The target is the lumazine-binding protein from Flavobacteriaceae.

Target sequence: MFKKSFKVNGQEDIDDFMLMIDATYHKYSDLTRKDFFAKNSEKIFKTNNSDKLEFEIKNQSLNKIKNLYFTNIFKVDIQILNIDFDLSIIKIKHNFFNQKGELCAILSCNIHWYVKVMTY

Starting nanobody binder, numbered sequentially along the chain: QVQLVQSGGGLVQAGGSLRLSCAASVRIANILAFGWYRQAPGKQRELVADISLLGFTKYADSGKGRFTISRDNAKNTVYLQMNRLKPEDTAVYYCHADFLTSEVDDAWGQGTQVTVSS

Structure prediction before any mutation:
Amino acid sequence: MFKKSFKVNGQEDIDDFMLMIDATYHKYSDLTRKDFFAKNSEKIFKTNNSDKLEFEIKNQSLNKIKNLYFTNIFKVDIQILNIDFDLSIIKIKHNFFNQKGELCAILSCNIHWYVKVMTY
Amino acid sequence: QVQLVQSGGGLVQAGGSLRLSCAASVRIANILAFGWYRQAPGKQRELVADISLLGFTKYADSGKGRFTISRDNAKNTVYLQMNRLKPEDTAVYYCHADFLTSEVDDAWGQGTQVTVSS
């Protein structure tokens, strides 16, 4: 399973109670997903030119289970749940784990892809 | 370890069709890419077809226009539809999968015999 480790270490990442805010979950999910696509480009796209494709994040949902606080270390994974080829949508789940390996949050999103316009 | 279980081979007359299937065990999380390979006696294993995560395909010339690879991500299963089979298609066919996990890069199926009689 593809995973990345992070630390809650910025004032922009937390609220006044030192809790990780929703925007921070989205930020680290995005970083994990972008790194995953970059590292697996051939297996995902077959071609080595992802510049021919555009991606748009559709529908996102965040379910928080256990709190993450300032200075906590956590891991974010990526899981491909489904691909709808007719709609060109990838359904993705990101699980967030604390240092004890406990599930702290789940972020689900849909990513639409489409081919840039061809030129002659 | 991940197990790939193949089915669908056998004996068929020239001009006939077969559909090969390969299912991954439920213990794996995600499969990035699938491929079908074949090996005839005395020959090296060769790619027949592969399919990426987003469904982009590549076919070897020997099967182009006759063979179709497809995948069902919900079932972690890959298929090879083989039409207008020829005696030279006789081989052991292997499925192959690339994974997301860092512990195992890939896995191979057990192989299935396809025999095309003239």
């Amino acid at each position: 399973m593809f995973k990345k480790s992070f630390k809650v270490n910025g004032q922009e990442d937390i609220d006044d109670f030192m809790l990780m805010i929703d925007a921070t979950y989205h930020k680290y999910s995005d970083l994990t997903r972008k790194d995953f696509f970059a590292k697996n480009s051939e297996k995902i796209f077959k071609t080595n030119n992802s510049d021919k494709l555009e991606f748009e994040i559709k529908n996102q949902s965040l379910n928080k289970i256990k709190n993450l606080y300032f200075t906590n270390i956590f891991k974010v994974d990526i899981q491909i749940l489904n691909i709808d080829f007719d709609l060109s949508i990838i359904k993705i789940k990101h699980n967030f784990f604390n240092q004890k390996g406990e599930l702290c949050a789940i972020l689900s999103c849909n990513i639409h892809w489409y081919v840039k316009v061809m030129t002659y | 370890q991940v197990q790939l279980v193949q089915s669908g081979g056998g004996l068929v007359q020239a001009g006939g069709s077969l559909r090969l299937s390969c299912a991954a065990s439920v213990r794996i999380a995600n499969i990035l890419a699938f491929g079908w390979y074949r090996q005839a006696p005395g020959k090296q294993r060769e790619l027949v077809a592969d399919i990426s995560l987003l469904g982009f395909t590549k076919y070897a010339d020997s099967g182009k226009g006759r063979f179709t690879i497809s995948r069902d991500n919900a079932k972690n299963t890959v298929y090879l539809q083989m039409n207008r089979l020829k005696p030279e298609d006789t081989a052991v066919y292997y499925c192959h999968a690339d994974f997301l996990t860092s512990e195992v890069d890939d896995a191979w199926g057990q192989g299935t015999q396809v025999t095309v009689s003239s």

Every structure and outcome here is a computed prediction of the interface, and none comes from a laboratory measurement.

## Mutant 1: positions 100 and 102

What does Leu100Tyr + Ser102Asp do to the binder's CDR3? Leu100 rests against Phe36 in a target helix, while Ser102 has no lasting contact.

Computed binding goes up, and this mutant becomes the incumbent. Tyr100 keeps target Phe36, adds Phe2 and hydrogen-bonds to the Ile80 backbone, although binder Asn30 loses its packing on target Gln79 and Ile80. Asp102 makes no steady contact, so the tyrosine, with both a ring and a hydroxyl, is the likelier contributor.

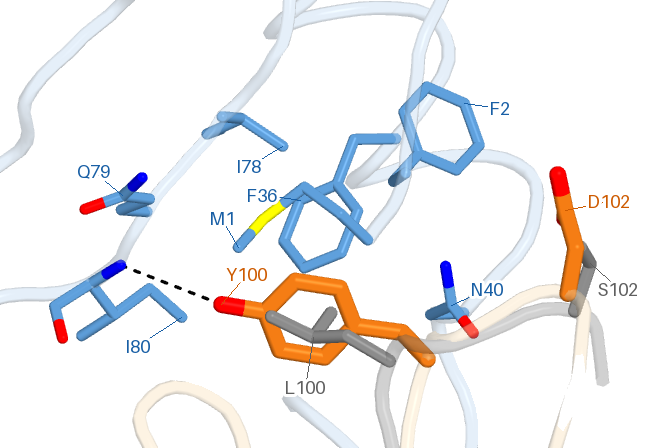
Leu100Tyr + Ser102Asp near target Phe2, Phe36 and Ile80, with old side chains gray, new ones orange and target residues blue. Throughout, dashed lines are the polar contacts of just the one model drawn; some don't hold up in repeat predictions, and the text doesn't count them.

## Mutant 2: position 103

How does Glu103Ser fare? Glu103, in CDR3, has no regular partner on the target.

Predicted binding is essentially unchanged, and the incumbent stays. Ser103 finds no partner either, suggesting that the charge matters little here.

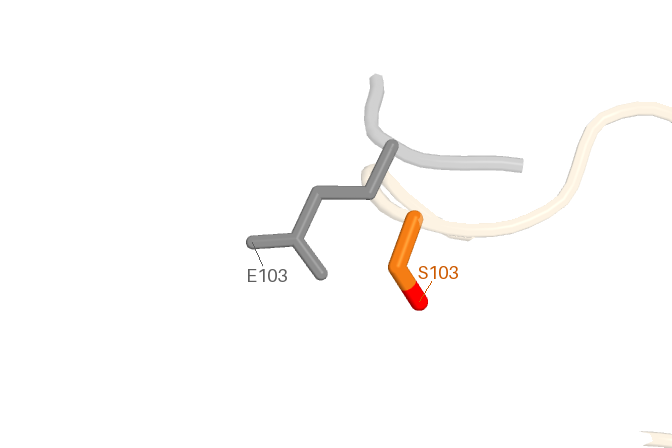
Glu103Ser, with no target residue near enough to draw.

## Mutant 3: positions 52, 58, 98 and 100

What follows from Ser52Glu + Lys58Arg + Asp98Pro + Tyr100Phe? In CDR2, Ser52 hydrogen-bonds to the target's Ile44 backbone and touches Lys46, which binder Lys58 grazes. Asp98 lies against target Lys43, and Tyr100 holds Phe2, Phe36 and Ile80.

The predicted effect is strongly negative, and the mutant is dropped. It has no reliably modelled placement, so blame cannot be assigned. Removing the serine and tyrosine hydroxyls and an acid beside a target lysine could all contribute.

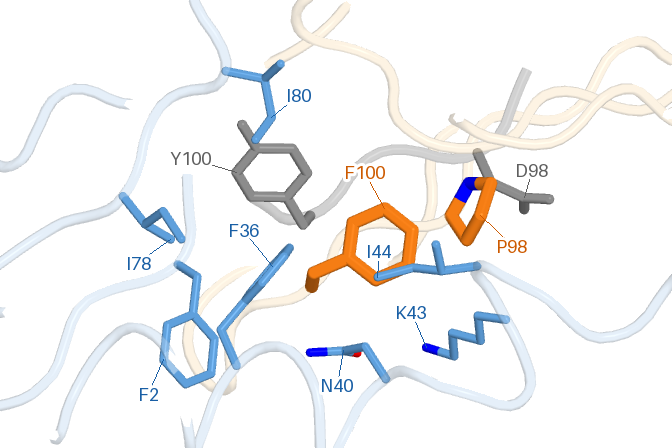
Tyr100Phe and Asp98Pro near target Phe36, Lys43 and Ile80.

## Mutant 4: position 30

Does Asn30Ser matter? Asn30, in CDR1, only brushes target Met1, Gln79 and Ile80.

Computed binding holds about level, so the incumbent stays. The shorter serine has no steady contact, implying that those light touches are worth little.

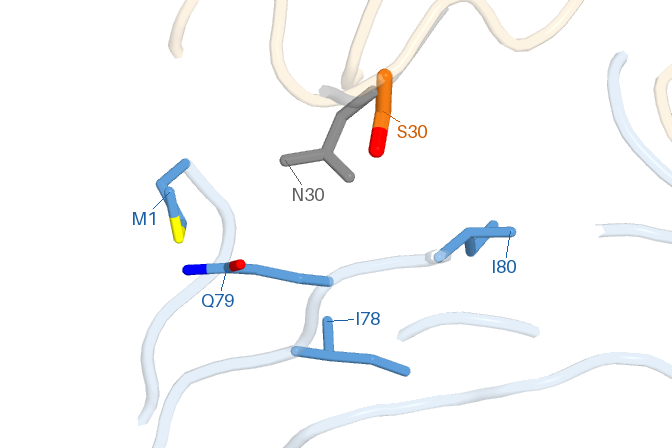
Asn30Ser beside target Met1, Gln79 and Ile80.

## Mutant 5: positions 53 and 100

What comes of Leu53Phe + Tyr100Phe? Binder Leu53 sits among target Ile44, Ile80 and Ile83, with a backbone hydrogen bond to Lys43. Tyr100 touches target Phe2 and Phe36 and bonds to the Ile80 backbone.

Predicted binding is weaker, and neither edit is kept. Phe53 retains only target Ile44 and Ile83, and binder Ala33 leaves target Lys43. Phe100 packs on target Phe36 and Ile80 but lacks the hydrogen bond. An awkward ring at 53 or the missing hydroxyl could be responsible.

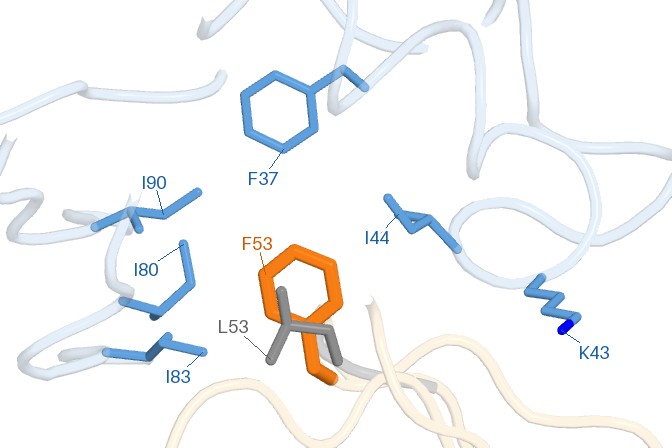
Leu53Phe among target Ile44, Ile80 and Ile83.

## Mutant 6: positions 52, 56, 58 and 101

What about Ser52Tyr + Phe56Ser + Lys58Leu + Thr101Ile? Ser52 contacts target Ile44 and Lys46, and Phe56 covers target Phe45, Lys46, Asn49 and Leu53. Lys58 and Thr101 skim target Lys46 and Met1, respectively.

The predicted effect is roughly neutral, and the incumbent stays. Tyr52 spreads over target Glu42, Lys43, Ile44 and Lys46. Ser56 keeps target Phe45 and bonds to the Lys46 backbone, Leu58 packs on that lysine, and Ile101 reaches target Lys39 and Asn40. These gains may offset the lost ring at 56 and the broken salt bridge between binder Asp50 and target Lys46.

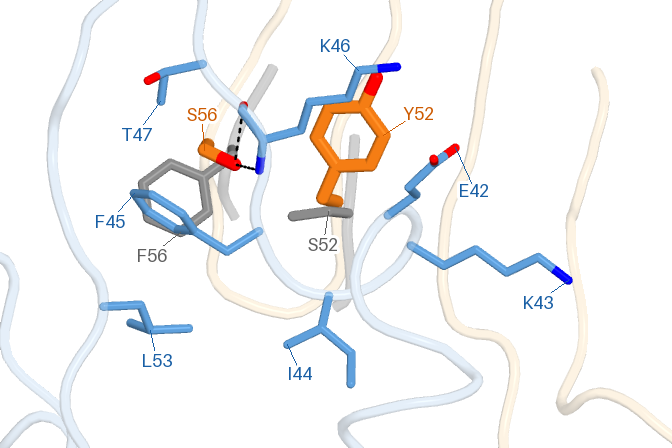
Ser52Tyr and Phe56Ser around target Ile44, Phe45 and Lys46.

## Mutant 7: position 101

How does the interface respond to Thr101Phe? Thr101 makes only glancing contact with Met1 at the target's N-terminus.

Computed binding hardly moves, and the edit is left behind. Phe101 merely grazes the same methionine, so its ring apparently finds little to bury against.

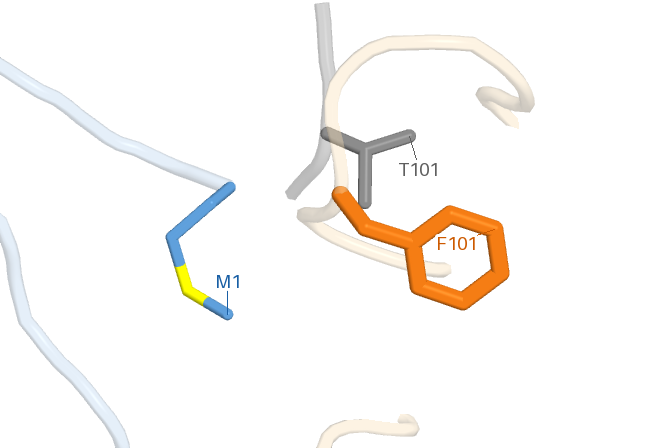
Thr101Phe next to target Met1.

## Mutant 8: positions 32, 53, 56 and 101

What happens with Leu32Ala + Leu53Ile + Phe56Ile + Thr101Pro? Leu32 lies along target Phe36, Asn40 and Lys43, and binder Leu53 meets target Ile44, Ile80 and Ile83. Phe56 covers the target's Phe45 patch, while Thr101 skims Met1.

Computed binding goes down sharply, and the incumbent stands. No dependable arrangement of the complex emerges. Shrinking both Leu32 and Phe56 may remove too much nonpolar surface, and proline may constrain CDR3, but the causes cannot be separated.

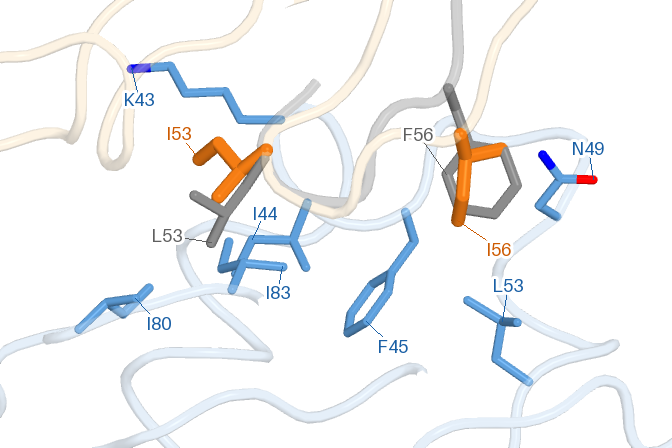
Leu53Ile and Phe56Ile near target Ile44, Phe45 and Ile83.

## Mutant 9: position 33

What does Ala33Leu change? Ala33, in CDR1, sits against target Lys43.

Predicted binding stays about the same, and the edit is not adopted. Leu33 touches the same lysine and nothing new, suggesting that extra bulk fits here without adding much.

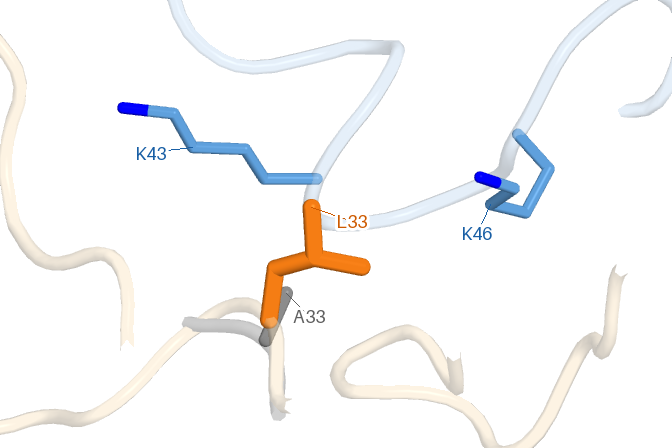
Ala33Leu near target Lys43 and Lys46.

## Mutant 10: positions 34, 53, 56 and 58

Where does Phe34Met + Leu53Ile + Phe56Ile + Lys58Asn lead? Phe34 has no steady target contact, and binder Leu53 sits among the target's isoleucines. Phe56 spans target Phe45, Lys46, Asn49 and Leu53, and Lys58 grazes Lys46.

The predicted effect is negative, so the incumbent remains. Met34 stays off the interface, and Asn58 packs on target Lys46. Ile53 keeps the isoleucine contacts, but the backbone hydrogen bonds from binder positions 53 and 54 disappear. Ile56 no longer reaches target Asn49 or Leu53, another plausible cost.

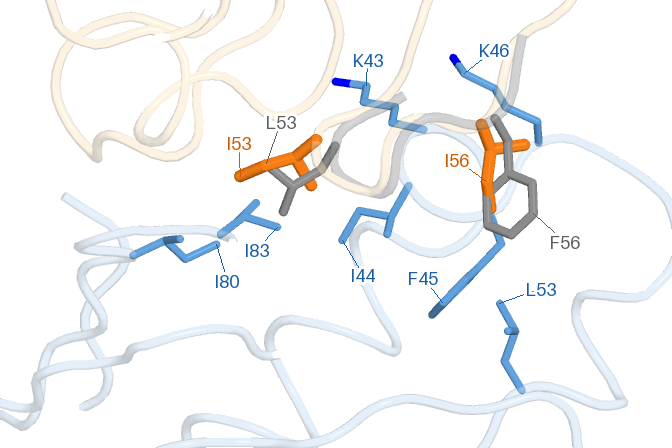
Leu53Ile and Phe56Ile beside target Ile44, Phe45, Lys46 and Ile80.

## Mutant 11: positions 30 and 53

How does Asn30Tyr + Leu53Phe compare? Asn30 brushes target Met1, Gln79 and Ile80, while binder Leu53 packs on target Ile44, Ile80 and Ile83.

Computed binding goes down, and the mutant is set aside. Tyr30 only skims target Ile80. Phe53 still touches the isoleucines, but binder positions 53 and 54 lose their backbone hydrogen bonds. Together with mutant 5, this suggests that a ring at 53 shifts CDR2 unfavorably, though neither mutant isolates it.

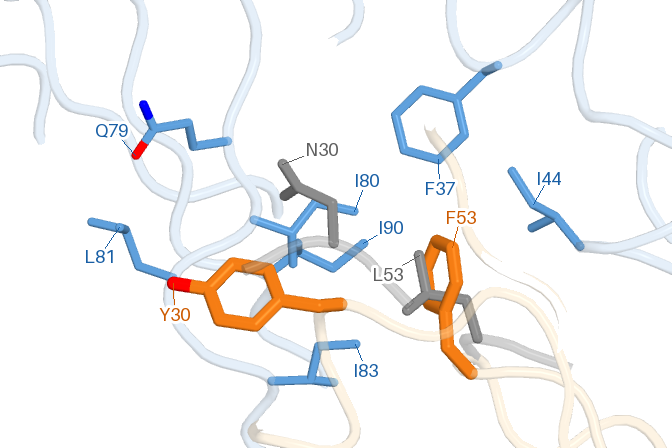
Leu53Phe and Asn30Tyr near target Ile44, Gln79, Ile80 and Ile83.

## Mutant 12: positions 52, 53, 54 and 98

What results from Ser52Tyr + Leu53Tyr + Leu54Tyr + Asp98Asn? Ser52 and binder Leu53 both contact target Ile44. Leu54 nestles among target Ile44, Phe45, Ile90 and Trp113, and Asp98 meets Lys43.

Predicted binding is far weaker, and nothing is carried forward. The binder's position on the target becomes uncertain. Since mutant 6 tolerates Tyr52, crowding at 53 and 54 or the lost charge at 98 seems a likelier cause.

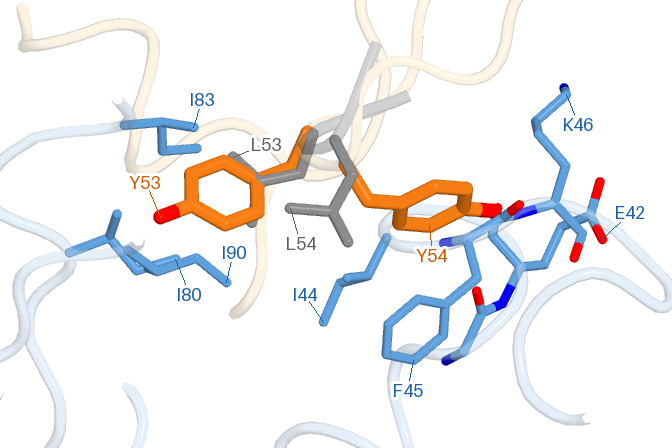
Leu54Tyr and Leu53Tyr, overlaid on the incumbent's pose, near target Ile44, Phe45, Ile83 and Ile90.

## Mutant 13: position 55

What is the effect of Gly55Arg? Gly55, in CDR2, has no side chain and only just reaches Phe85 in a target loop.

The predicted effect is positive, making this the new incumbent. Arg55 packs on target Phe85. Binder Leu54 trades target Phe45 for Ile83, and binder Leu53 lets go of target Ile80. Arginine's long chain and flat, charged tip suit an aromatic face, which probably explains the gain.

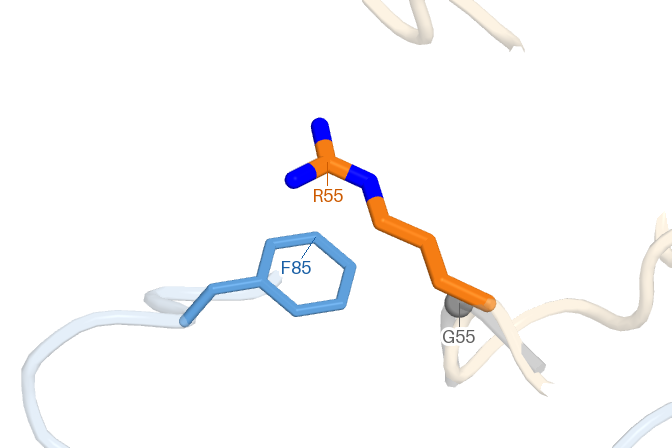
Gly55Arg beside target Phe85.

## Mutant 14: positions 55, 56, 100 and 101

How does Arg55Trp + Phe56Met + Tyr100Arg + Thr101Leu turn out? Arg55 lies on target Phe85, and Phe56 on the Phe45 patch. Tyr100 packs on target Phe36 and Ile80 and bonds to the Phe2 and Ile80 backbones, while Thr101 grazes Met1.

Computed binding goes down steeply, leaving the incumbent in place. There is no trustworthy structure to inspect. Disturbing well-packed residues in CDR2 and CDR3 at once may leave too little to hold the binder.

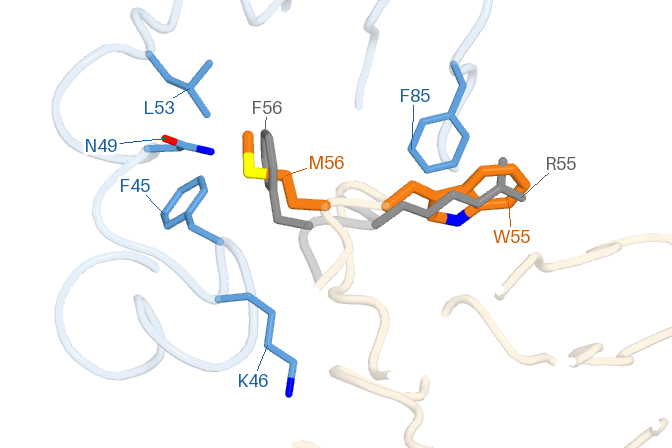
Phe56Met and Arg55Trp near target Phe45, Lys46 and Phe85.

## Mutant 15: positions 29, 33, 53 and 101

What does Ala29Leu + Ala33Val + Leu53Ile + Thr101Ala bring? Ala29 skims target Ile80, and Ala33 touches Lys43. Binder Leu53 packs on target Ile44 and Ile83 and bonds to the Lys43 backbone, while Thr101 brushes Met1.

Predicted binding is stronger, and this mutant takes over as the incumbent. Leu29 reaches Asn82 and Ile83 on a target strand, and binder Arg27 gains a hydrogen bond to the target's Leu81 backbone. Val33 and Ile53 preserve the earlier packing, and Ala101 settles on target Met1. Backbone-to-backbone bonds from binder positions 53, 54 and 100 are lost. The added CDR1 contact may outweigh them, but no edit earns the credit alone.

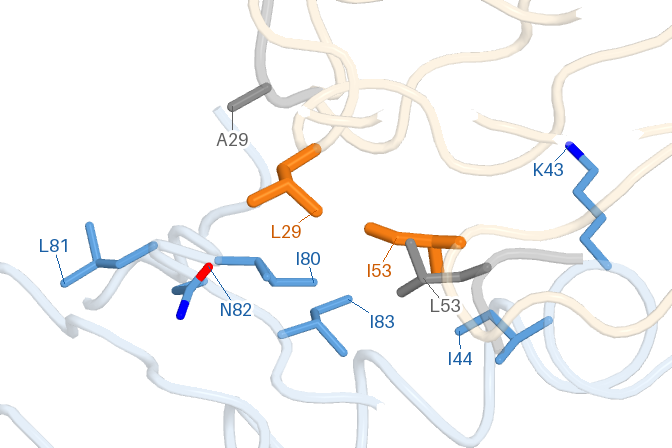
Leu53Ile and Ala29Leu near target Ile44, Asn82 and Ile83.

## Mutant 16: positions 32 and 56

What follows from Leu32Ala + Phe56Ile? Leu32 now packs on target Asn40, Lys43 and Ile44, and Phe56 on target Phe45, Lys46, Asn49 and Leu53.

Computed binding goes down, and both edits are discarded. Ala32 keeps only target Lys43, and Ile56 only Phe45 and Lys46. Binder Tyr100 gains contact with the target helix but loses its bond to the Ile80 backbone. The smaller side chains probably leave the surface less well covered.

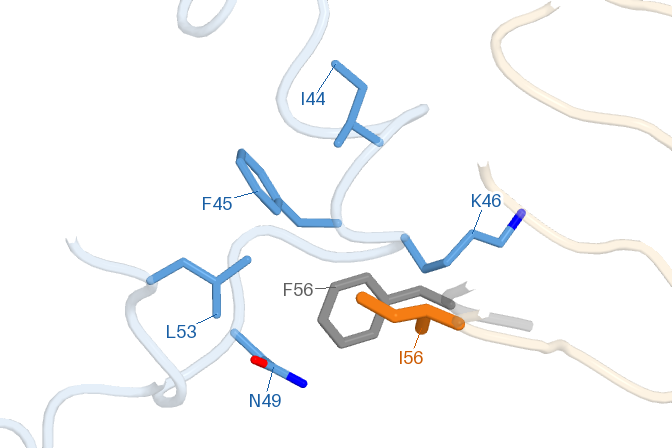
Phe56Ile near target Phe45, Lys46, Asn49 and Leu53.

## Mutant 17: positions 54, 55, 56 and 100

What happens under Leu54Ile + Arg55Tyr + Phe56Ile + Tyr100His? Leu54 sits among target Ile44, Phe45, Ile83, Ile90 and Trp113. Arg55 rests on target Phe85, Phe56 covers the Phe45 patch, and Tyr100 holds target Phe36 and Ile80.

The predicted effect is heavily negative, and the incumbent is retained. Ile54 loses target Ile90, Tyr55 leaves Phe85, and Ile56 gives up Asn49 and target Leu53. His100 moves to target Met1 and Phe2, while binder Arg27 and Leu29 lose their hold on the strand. The losses probably add up.

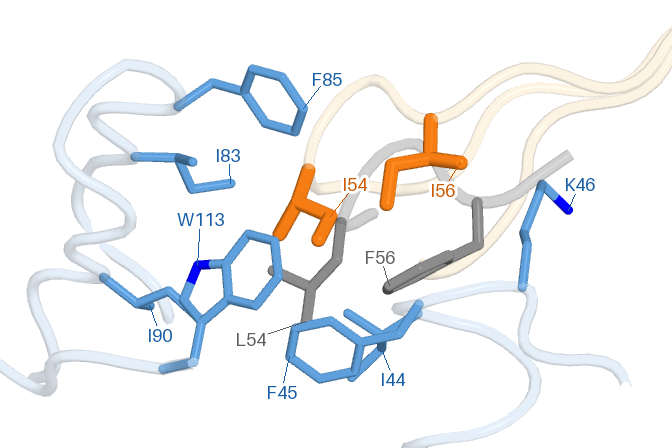
Leu54Ile and Phe56Ile among target Phe45, Ile83, Ile90 and Trp113.

## Mutant 18: position 56

What does Phe56Ile do alone? Phe56 stretches across target Phe45, Lys46, Asn49 and Leu53.

Predicted binding is weaker, so the phenylalanine stays. Ile56 keeps target Phe45 and Lys46 but falls short of the others. Both residues are hydrophobic, so the ring's reach probably makes the difference. This edit may also account for part of the losses in mutants 8, 10, 16 and 17.

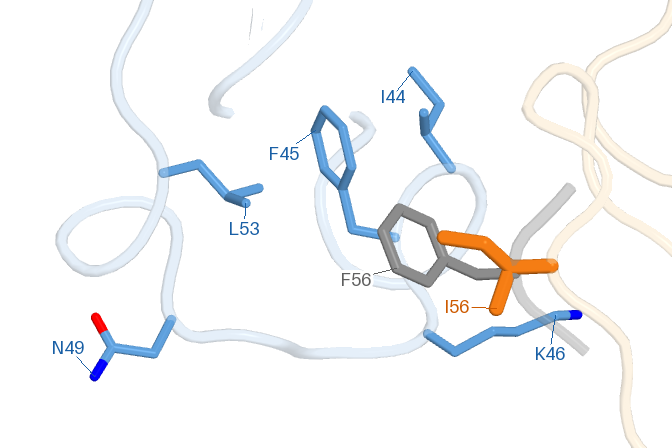
Phe56Ile with target Phe45, Lys46, Asn49 and Leu53.

## Mutant 19: positions 53 and 56

How does Ile53Val + Phe56Ile fare? Ile53 bridges target Ile44 and Ile83, and Phe56 covers the Phe45 patch.

Computed binding goes down a long way, and the incumbent stays. Ile56 again holds only target Phe45 and Lys46, while Val53 loses Ile83. The drop exceeds that of Phe56Ile alone, suggesting that valine is too short to span the gap.

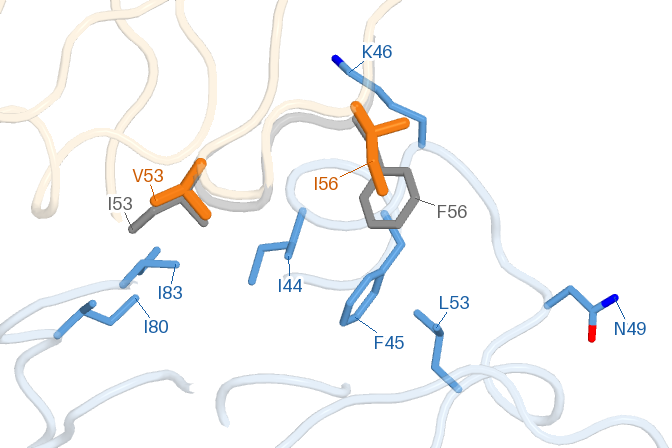
Phe56Ile and Ile53Val near target Ile44, Phe45 and Ile83.

## What the target wants

The best design is mutant 15, carrying Ala29Leu + Ala33Val + Leu53Ile + Gly55Arg + Leu100Tyr + Thr101Ala + Ser102Asp. Its interface is confidently modelled, and its predicted binding is far stronger than the start's.

Final sequence: QVQLVQSGGGLVQAGGSLRLSCAASVRILNILVFGWYRQAPGKQRELVADISILRFTKYADSGKGRFTISRDNAKNTVYLQMNRLKPEDTAVYYCHADFYADEVDDAWGQGTQVTVSS

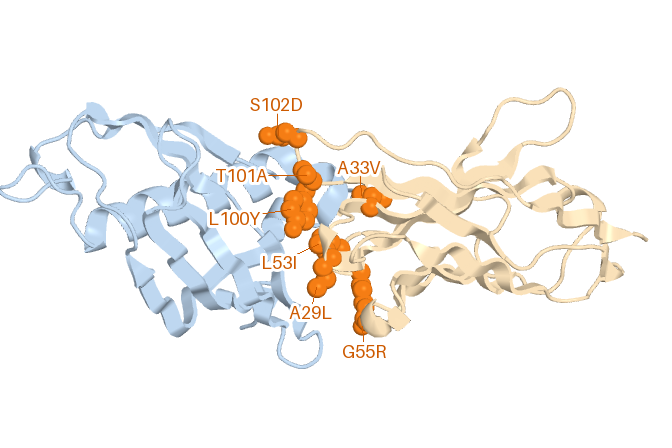
The whole final complex, with the target pale blue, the binder pale orange and side chains that differ from the start as orange spheres.

The predictions favor a close-fitting hydrophobic CDR2. Binder position 53 suits leucine or isoleucine between target Ile44 and Ile83, and Leu54 fills the neighboring site lined by target Phe45, Ile90 and Trp113. Single edits support arginine at 55, against target Phe85, and phenylalanine at 56, reaching target Asn49 and Leu53.

Around this core, the favored design has Leu29 on the target strand, Leu32 on the helix, and Tyr100 combining a ring against target Phe36 with a hydrogen bond to the Ile80 backbone. Binder Asp50 and Asp98 form salt bridges with target Lys46 and Lys43, though neither is tested alone. Binder positions 30, 33, 101 and 103 tolerate the single edits tried.

The predictions argue against isoleucine at 56 and valine at 53. Less certainly, because the edits come in groups, they disfavor rings at 53, alanine at 32, and replacing Leu54 or Tyr100.